The starting design was a nanobody of 126 residues, modelled against a fibrinogen C-terminal domain-containing protein from oysters (Ostreidae). All structures and outcomes described here were computed rather than measured, and real binding may differ.

Target sequence: MTTKHGGWTVIQRRVNGSVDFNNNWAEYKNGFGFADHEYWIGNDMLHRLTSQKPQELRVDMERFNGEKAYAVYSRFAVGDESSKYKLEVNGYSGNAGDSLDFHNNMKFSTPDEDNDSDSSRSCATKYRSGWWFNSCSHTKPNGQYTDSEKTGYEFVTWKLWKNSWISLKSIKLMICPRD

Starting design: EVQLQASGGGLVQAGGSLRLSCAASGRTSSLKEAAWFRQAPGKEREFVTAINLIDGSTSYTDSVKGRFTISRDNAKNTVYLEMNSLKPEDTAVYYCATNAVPLGPLALLPELYLYWGQGTQVTVSS

This is the structural model for those sequences.
Amino acid sequence: MTTKHGGWTVIQRRVNGSVDFNNNWAEYKNGFGFADHEYWIGNDMLHRLTSQKPQELRVDMERFNGEKAYAVYSRFAVGDESSKYKLEVNGYSGNAGDSLDFHNNMKFSTPDEDNDSDSSRSCATKYRSGWWFNSCSHTKPNGQYTDSEKTGYEFVTWKLWKNSWISLKSIKLMICPRD
Amino acid sequence: EVQLQASGGGLVQAGGSLRLSCAASGRTSSLKEAAWFRQAPGKEREFVTAINLIDGSTSYTDSVKGRFTISRDNAKNTVYLEMNSLKPEDTAVYYCATNAVPLGPLALLPELYLYWGQGTQVTVSS
């Protein structure tokens, strides 16, 4: 549970696949789901929160076999809509591996708005999600949720953890103001 | 973009009633949560009540339960606060706020509301 001061604010959560993450620009801009369950906080809110105060990002993840890992980034910022919500993410630490480095400086894409680095296709359309796609991803927290551990690029994955496209039981992204 | 206009404040005797309104304009179709916060002079802004704009569920801070009622008129893009049995402790500037995601237990956190109205003053005399 997030707190008002010194606590972590959850910006994204996957736990059981109950919320559909195959959404368009307007939904990702505004947010969707339920803040106390599965949800995306909204790209406008991400920009507001990360532009008002410097934020660090923590990603917690769990495999279906119960194994857990995490990643922390000392700098996390999201640009405004005119920048296509450009991602800044640096200062990695943790034990899951740095799967977000591939996405640093990328623009946000959704199935109806292709801003990715792949000139031949829309990563967001192909992988049915919104994300800071490159060509295409090393992590897909908003990817297709599975009820059991499967291997697939399209799933909820964090590639550098175990160097694999194994689908995760849960993933949670959280931000906290830095001092 | 969403703009909020709060109105209905004023001076009232203890035990009296007031009805506040918060009218939303602009891109209002995405709004799914609304709340009232209040701030007395020299005090921090505090949560009063919230309503889920989709299913109508509500939450209230303990000090106003049974006296205040939040409601909505989605056709008018307006949220209301009926305040009854008012006490001098209810004196504050009242602010409305909204967001595009239902907040559940997190509705008490002002930092999760994207849009804010200008306040309306409520003064309760003893």
């Amino acid at each position: 549970m997030t707190t008002k001061h010194g606590g972590w604010t959850v910006i994204q959560r996957r736990v059981n696949g109950s919320v559909d993450f195959n959404n368009n620009w307007a939904e990702y801009k505004n947010g969707f789901g339920f803040a106390d369950h599965e949800y995306w906080i909204g790209n406008d809110m991400l920009h507001r929160l990360t532009s008002q105060k410097p934020q660090e990002l923590r990603v917690d993840m769990e495999r279906f076999n119960g194994e857990k890992a995490y990643a922390v980034y000392s700098r996390f910022a999201v640009g405004d809509e005119s920048s296509k919500y450009k991602l800044e993410v640096n200062g990695y630490s943790g034990n899951a591996g740095d799967s977000l480095d591939f996405h640093n400086n990328m623009k946000f894409s959704t199935p109806d708005e292709d801003n990715d680095s792949d000139s031949s296709r829309s990563c967001a359309t192909k992988y049915r999600s919104g994300w800071w796609f490159n060509s295409c991803s090393h992590t897909k927290p908003n990817g297709q949720y599975t009820d059991s551990e499967k291997t697939g690029y399209e799933f909820v994955t964090w590639k550098l953890w175990k160097n694999s496209w194994i689908s995760l039981k849960s993933i949670k992204l959280m931000i906290c103001p830095r001092d | 973009e969403v703009q909020l206009q709060a109105s209905g404040g004023g001076l009232v005797q203890a035990g009296g009633s007031l009805r506040l309104s918060c009218a939303a304009s602009g891109r209002t179709s995405s709004l799914k949560e609304a709340a009232w916060f209040r701030q007395a002079p020299g005090k921090e802004r505090e949560f009063v009540t919230a309503i889920n704009l989709i299913d109508g569920s509500t939450s209230y801070t303990d000090s106003v339960k049974g006296r205040f009622t939040i409601s909505r008129d989605n056709a008018k893009n307006t949220v209301y606060l009926e305040m009854n049995s008012l006490k001098p402790e209810d004196t504050a500037v009242y602010y409305c706020a909204t967001n595009a995601v239902p907040l559940g237990p997190l509705a008490l956190l002002p930092e999760l509301y994207l849009y804010w109205g200008q306040g309306t003053q409520v003064t309760v005399s003893s």

Residues are numbered sequentially along each chain, not by an antibody scheme. The nanobody sat on the target mainly through CDR3. Its V101 lay against target loop residues G31, F32, F34 and A35, while P102 touched F34 and formed a backbone-to-backbone hydrogen bond with A35. Binder P105 rested on target D36, L106 on M1 and A35, and L109 and E111 on K4. Binder A100, together with S30 from CDR1, met the target's helical residue N30. On another target helix, binder L114 contacted M45 and R48, forming a backbone hydrogen bond to the latter. Each mutant was made from, and compared with, the best design up to that point, termed the working design.

The first mutant carried N99M and L106R, both in CDR3, and the predicted verdict was a gain. Binder N99 had only grazed target M45, whereas methionine lay against both I41 and M45. A flexible, nonpolar side chain plausibly suited this hydrophobic pair better than a short amide. At binder position 106, leucine's contacts with target M1 and A35 gave way to an arginine near target R13, a pairing of like charges that would not ordinarily help. The methionine offered the easier explanation, but neither mutation was tested alone. Both entered the working design.

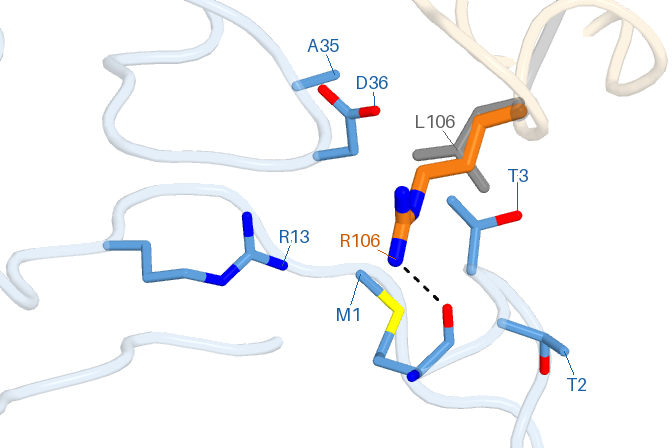
L106R with target M1, T2, T3, R13, A35 and D36; in the close-ups the old side chain is gray, the new one orange and the target's residues blue. Dashes in these pictures mark polar contacts in a single prediction; the text follows the consensus of the predictions, so the two can differ.

With L109N present, the binder's hold on the target was expected to stay about the same. In the working design this CDR3 leucine rested on target T3, near the start of the chain, and asparagine found no stable partner. The leucine's contact therefore appeared to contribute little, and L109 was retained.

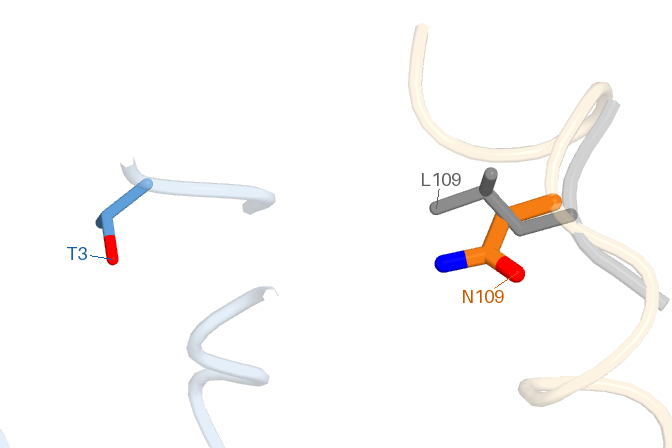
L109N with target T3.

In a word, the prediction for L112G was worse, and by a large margin. This CDR3 leucine had made only glancing contact with target T9, I41 and M45, yet with glycine the binder could no longer be placed reliably. Such light contacts did not explain the size of the loss. The leucine may have supported the shape of CDR3, which glycine, with no side chain and a freer backbone, would do poorly. The mutation was discarded.

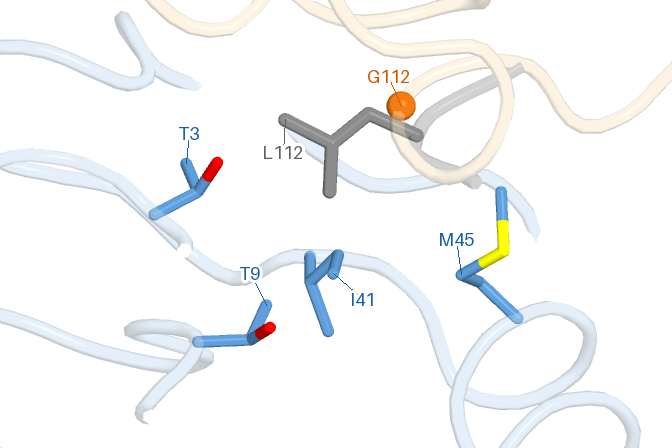
L112G, laid onto the earlier design's pose, with target T3, T9, I41 and M45.

The sequence containing P102V was predicted to bind the target more tightly. Valine kept the proline's contact with target F34 and its backbone hydrogen bond with A35, and added another backbone-to-backbone bond, with G33. Proline lacks an amide hydrogen and restricts the main chain, so its replacement probably let this stretch of CDR3 pair more fully with the target loop. Valine also favors an extended backbone and kept a compact nonpolar group beside the phenylalanine ring. P102V was carried forward.

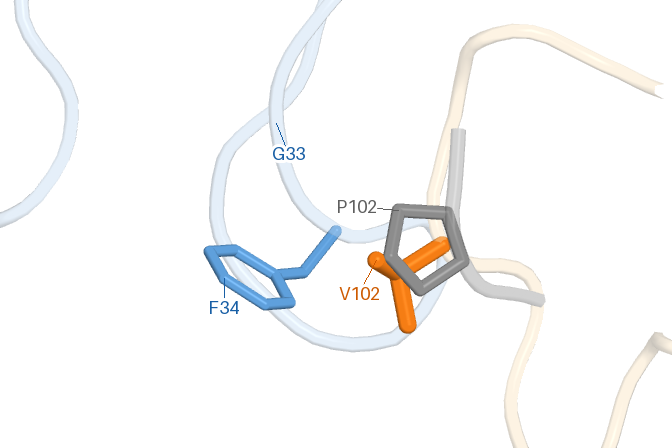
P102V with target G33 and F34.

L114R was annotated as affinity-reducing in the prediction. In the working design, binder L114 lay against target D44 and M45 and made a backbone hydrogen bond to R48. Arginine preserved all of these but brought a positive charge close to that of R48. Repulsion was a likely cause of the loss, and the nearby acidic D44 evidently did not compensate. Leucine was kept.

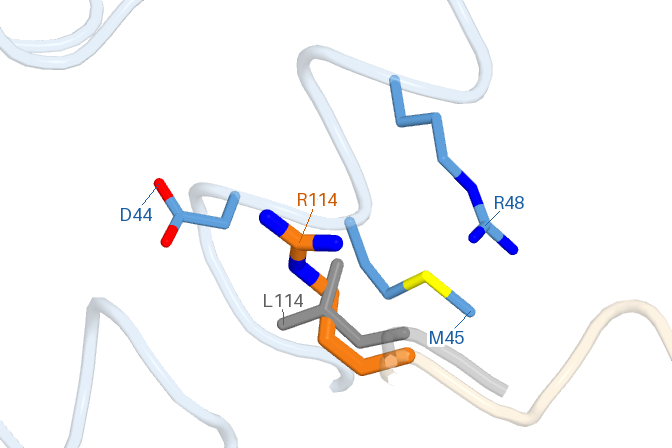
L114R with target D44, M45 and R48.

With R27S and L114G together, the modelled interaction was severely undermined. Binder R27, in CDR1, had only brushed target A26, while L114 had held the contacts with D44, M45 and R48. The mutant had no dependable binding position, so new contacts could not be read. Removing the leucine side chain from the target helix seemed the likelier cause, although the pair did not separate the two effects. Neither mutation was adopted.

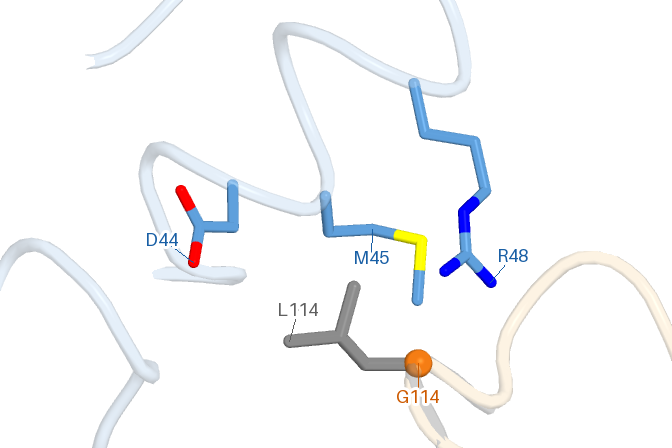
L114G, laid onto the earlier design's pose, with target D44, M45 and R48.

The next mutant combined A100W and L114W, and the predicted verdict was a large loss. Binder A100 had sat against target N30, and L114 against D44 and M45. With tryptophan at both positions, the prediction did not settle on a trustworthy complex. Either indole ring might have been too bulky for a site occupied by a smaller aliphatic group, but the loss could not be assigned to one of them. The working design was unchanged.

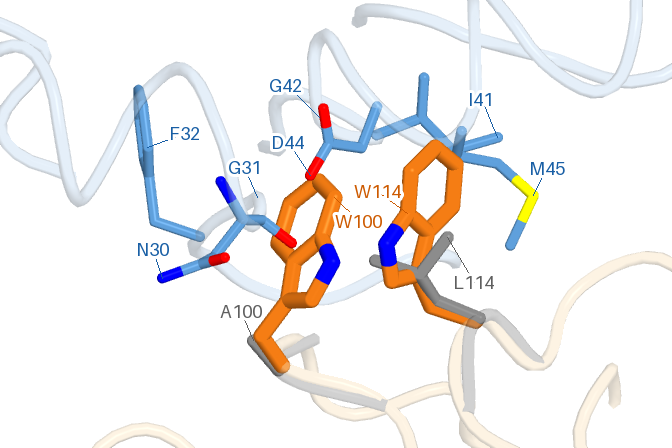
L114W and A100W, laid onto the earlier design's pose, with target N30, G31, F32, I41, G42, D44 and M45.

With V102I in place, the binder's grip was expected to remain much as it was. Isoleucine reproduced the valine's backbone bonds with target G33 and A35 and its contact with F34. Both residues are nonpolar and branched at the beta carbon, and the extra carbon was apparently accommodated without benefit. Valine stayed in the working design.

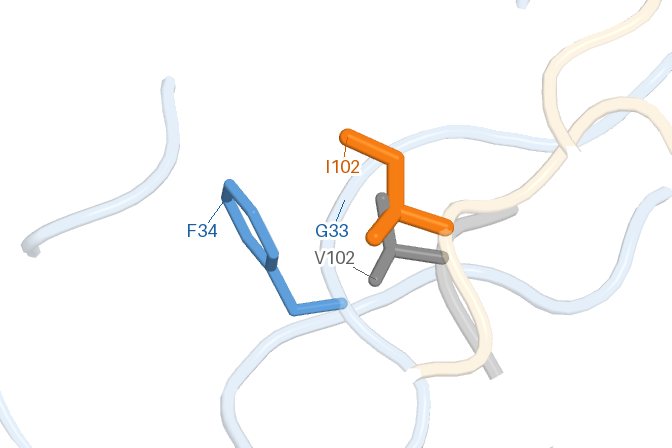
V102I with target G33 and F34.

P105T could be summed up as better for predicted binding. The CDR3 proline had simply rested against target D36. Threonine maintained that contact and gained hydrogen bonding to D36 through both backbone and side chain. An aspartate carboxylate is a good acceptor, and threonine offers a hydroxyl and an amide hydrogen where proline has no donor, which probably accounted for the improvement. The mutation was added to the working design.

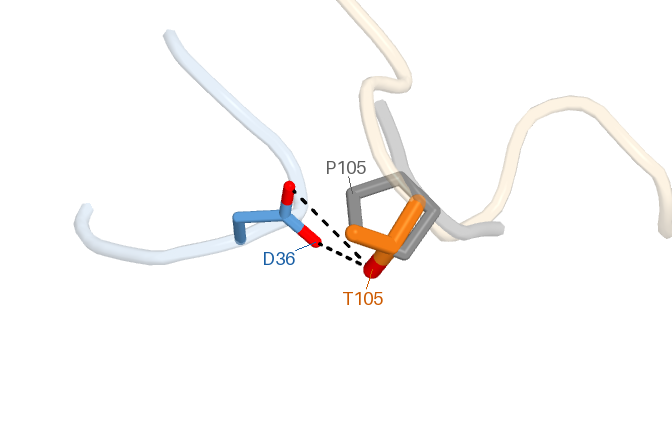
P105T with target D36.

The sequence containing A100S bound the target with essentially unchanged tightness in the model. Serine touched target N30 as alanine had, and its hydroxyl formed no new hydrogen bond with the target. The site thus appeared to accept a small side chain whether polar or not. Alanine was retained.

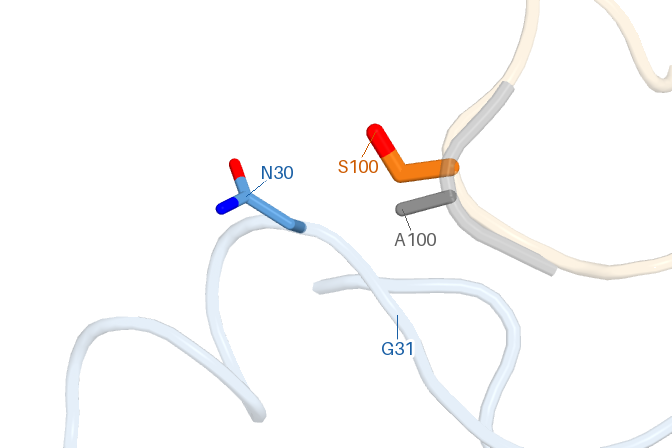
A100S with target N30 and G31.

L109N, tested again on the updated working design, was annotated as affinity-neutral in the prediction. By this stage binder L109 had no persistent contact with the target, and asparagine made none either. The result agreed with the earlier one in suggesting that this position lay outside the functional interface. The mutation was not taken up.

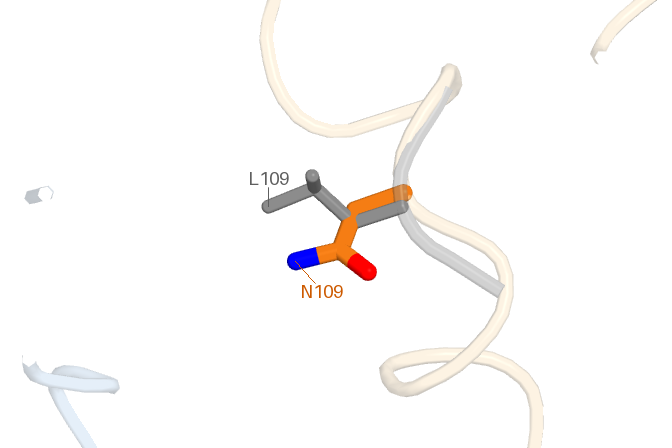
L109N, with no target residue close enough to be drawn.

The combination of L103Y and R106W greatly weakened the predicted interaction. Binder L103 had lightly touched target A35 and D36, and R106 lay against A35, still close to the like charge of R13. Although tryptophan removed that charge, no credible pose emerged for the mutant. Two large aromatic groups may have crowded the target loop or reshaped CDR3, and their separate effects remained unknown. Both were dropped.

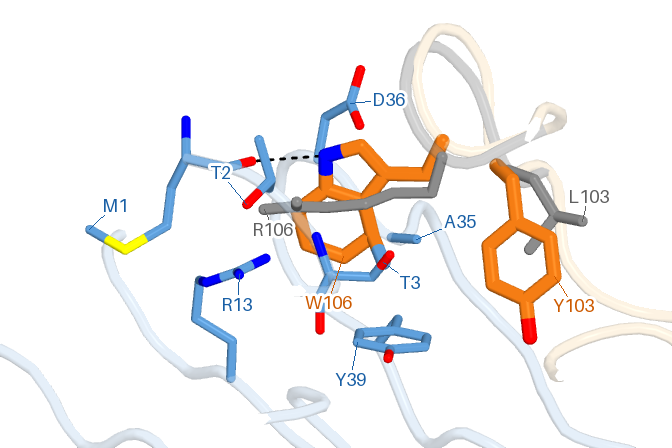
R106W and L103Y, laid out with target M1, T2, T3, R13, A35, D36 and Y39.

Another mutant paired A100S with Y113W, and the predicted verdict was neutral. Serine again kept the contact with target N30. Tryptophan at binder position 113 preserved the tyrosine's backbone hydrogen bond to target R48, as might be expected of a bond that did not use the ring. Elsewhere, binder R106 lost both its contact with target A35 and its proximity to R13, changes that may have been minor or may have offset each other. The working design was kept as it stood.

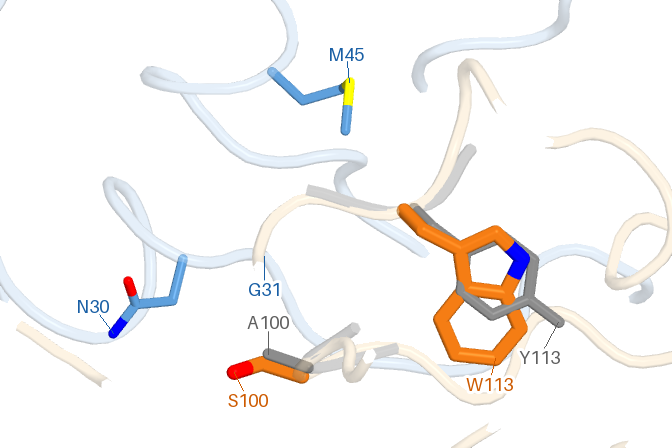
A100S and Y113W with target N30, G31 and M45.

With A100V present, the binder's hold was expected to loosen sharply. Valine still touched target N30, but the neighboring binder residues suffered: M99 lost target I41, V101 lost A35, and V102 lost its backbone bond with G33. Given that serine had been tolerated, the branched side chain was probably too wide for this site and displaced the adjoining stretch of CDR3. A small addition of bulk thus appeared to cost contacts on both sides of it. Alanine remained.

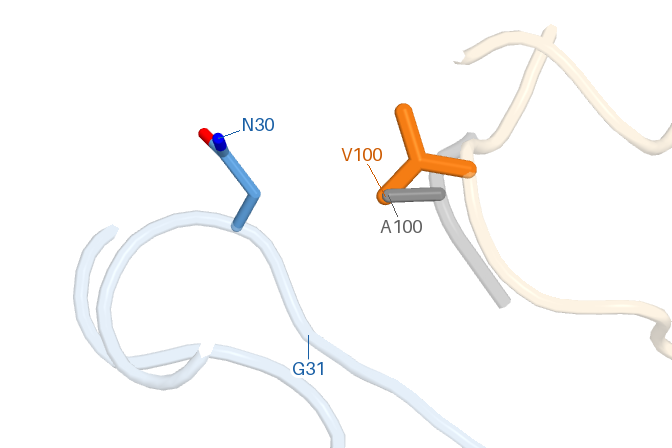
A100V with target N30 and G31.

Taken together, V102E and L114F were much worse for predicted binding. Glutamate still touched target F34, but the valine's backbone bonds with G33 and A35 were gone. Phenylalanine kept the leucine's interactions with target D44, M45 and R48 and also lay against R48. The binder shifted on the target, and its V101 lost contact with A35. A charged group at position 102 may have disrupted the loop pairing, or the larger ring at 114 may have moved the binder. The mutations were not tested separately, and neither was kept.

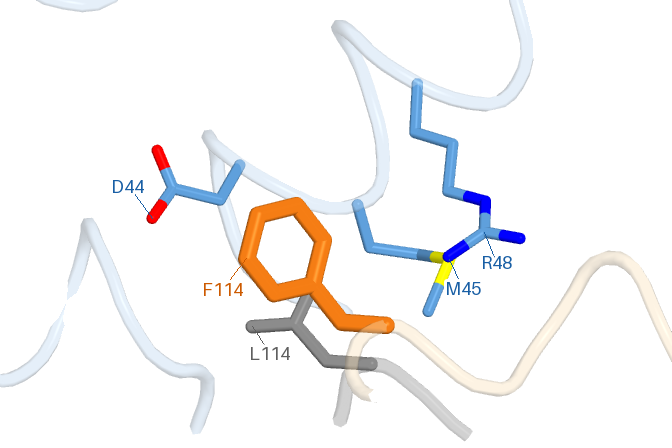
L114F with target D44, M45 and R48.

The sequence containing V102Y was predicted to bind the target far more loosely. Valine had paired with the backbone of target G33 and A35 while touching F34, but the tyrosine mutant could not be positioned with confidence. Because isoleucine had been accepted, the rigid aromatic ring probably exceeded the available space or disfavored the required backbone shape. Valine was retained.

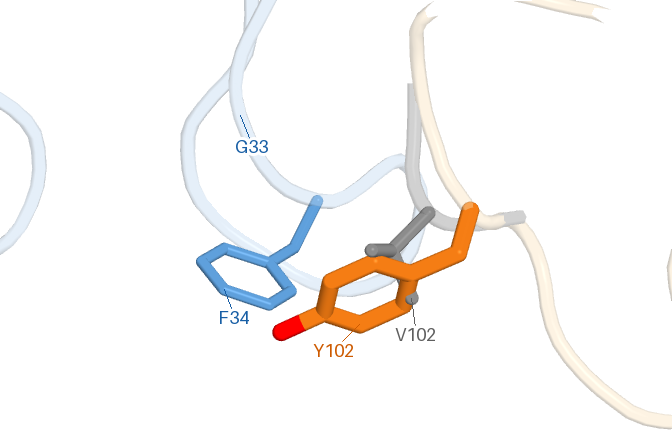
V102Y, laid onto the earlier design's pose, with target G33 and F34.

The best design overall carried N99M, P102V, P105T and L106R, all in CDR3. It was predicted to bind far better than the starting design, and its interface was modelled with confidence.

Final design: EVQLQASGGGLVQAGGSLRLSCAASGRTSSLKEAAWFRQAPGKEREFVTAINLIDGSTSYTDSVKGRFTISRDNAKNTVYLEMNSLKPEDTAVYYCATMAVVLGTRALLPELYLYWGQGTQVTVSS

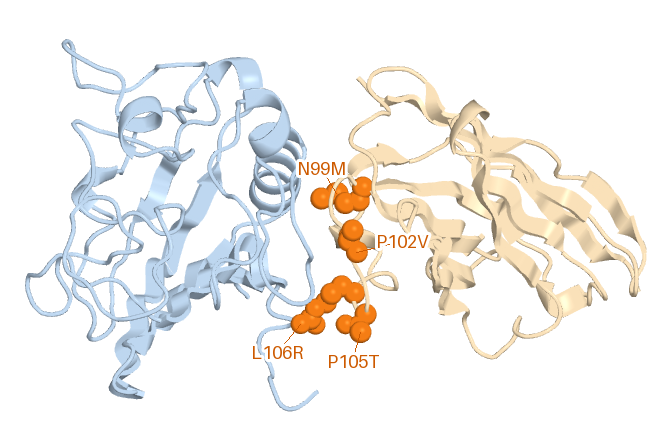
The whole final complex, with the target in pale blue, the binder in pale orange and the side chains that differ from the start as orange spheres.

The predictions favored a binder whose CDR3 followed the target loop from G31 to D36 and also reached the helix bearing D44, M45 and R48. Along the loop, binder V101 contacted target G31, F32, F34, A35 and Y39. Binder position 102 did best with valine or isoleucine, whose backbone could pair with G33 and A35, and position 105 did better with threonine, hydrogen-bonded to D36, than with proline. Position 100, against target N30, called for a small residue such as alanine or serine. On the helix side, the favored design placed M99 against target I41 and M45 and L114 against D44 and M45, with backbone bonds from binder positions 113 and 114 to R48. The benefits of M99 and R106 were established only as a pair, while position 109 accepted leucine and asparagine alike.

The predictions argued against valine at binder position 100, proline or tyrosine at 102, glycine in place of L112 despite its sparse contacts, and a positive charge at 114 beside target R48. Glutamate at 102, glycine at 114 and aromatic residues at 100, 103, 106 or 114 appeared only in strongly disfavored double mutants, so they warranted caution without being individually ruled out.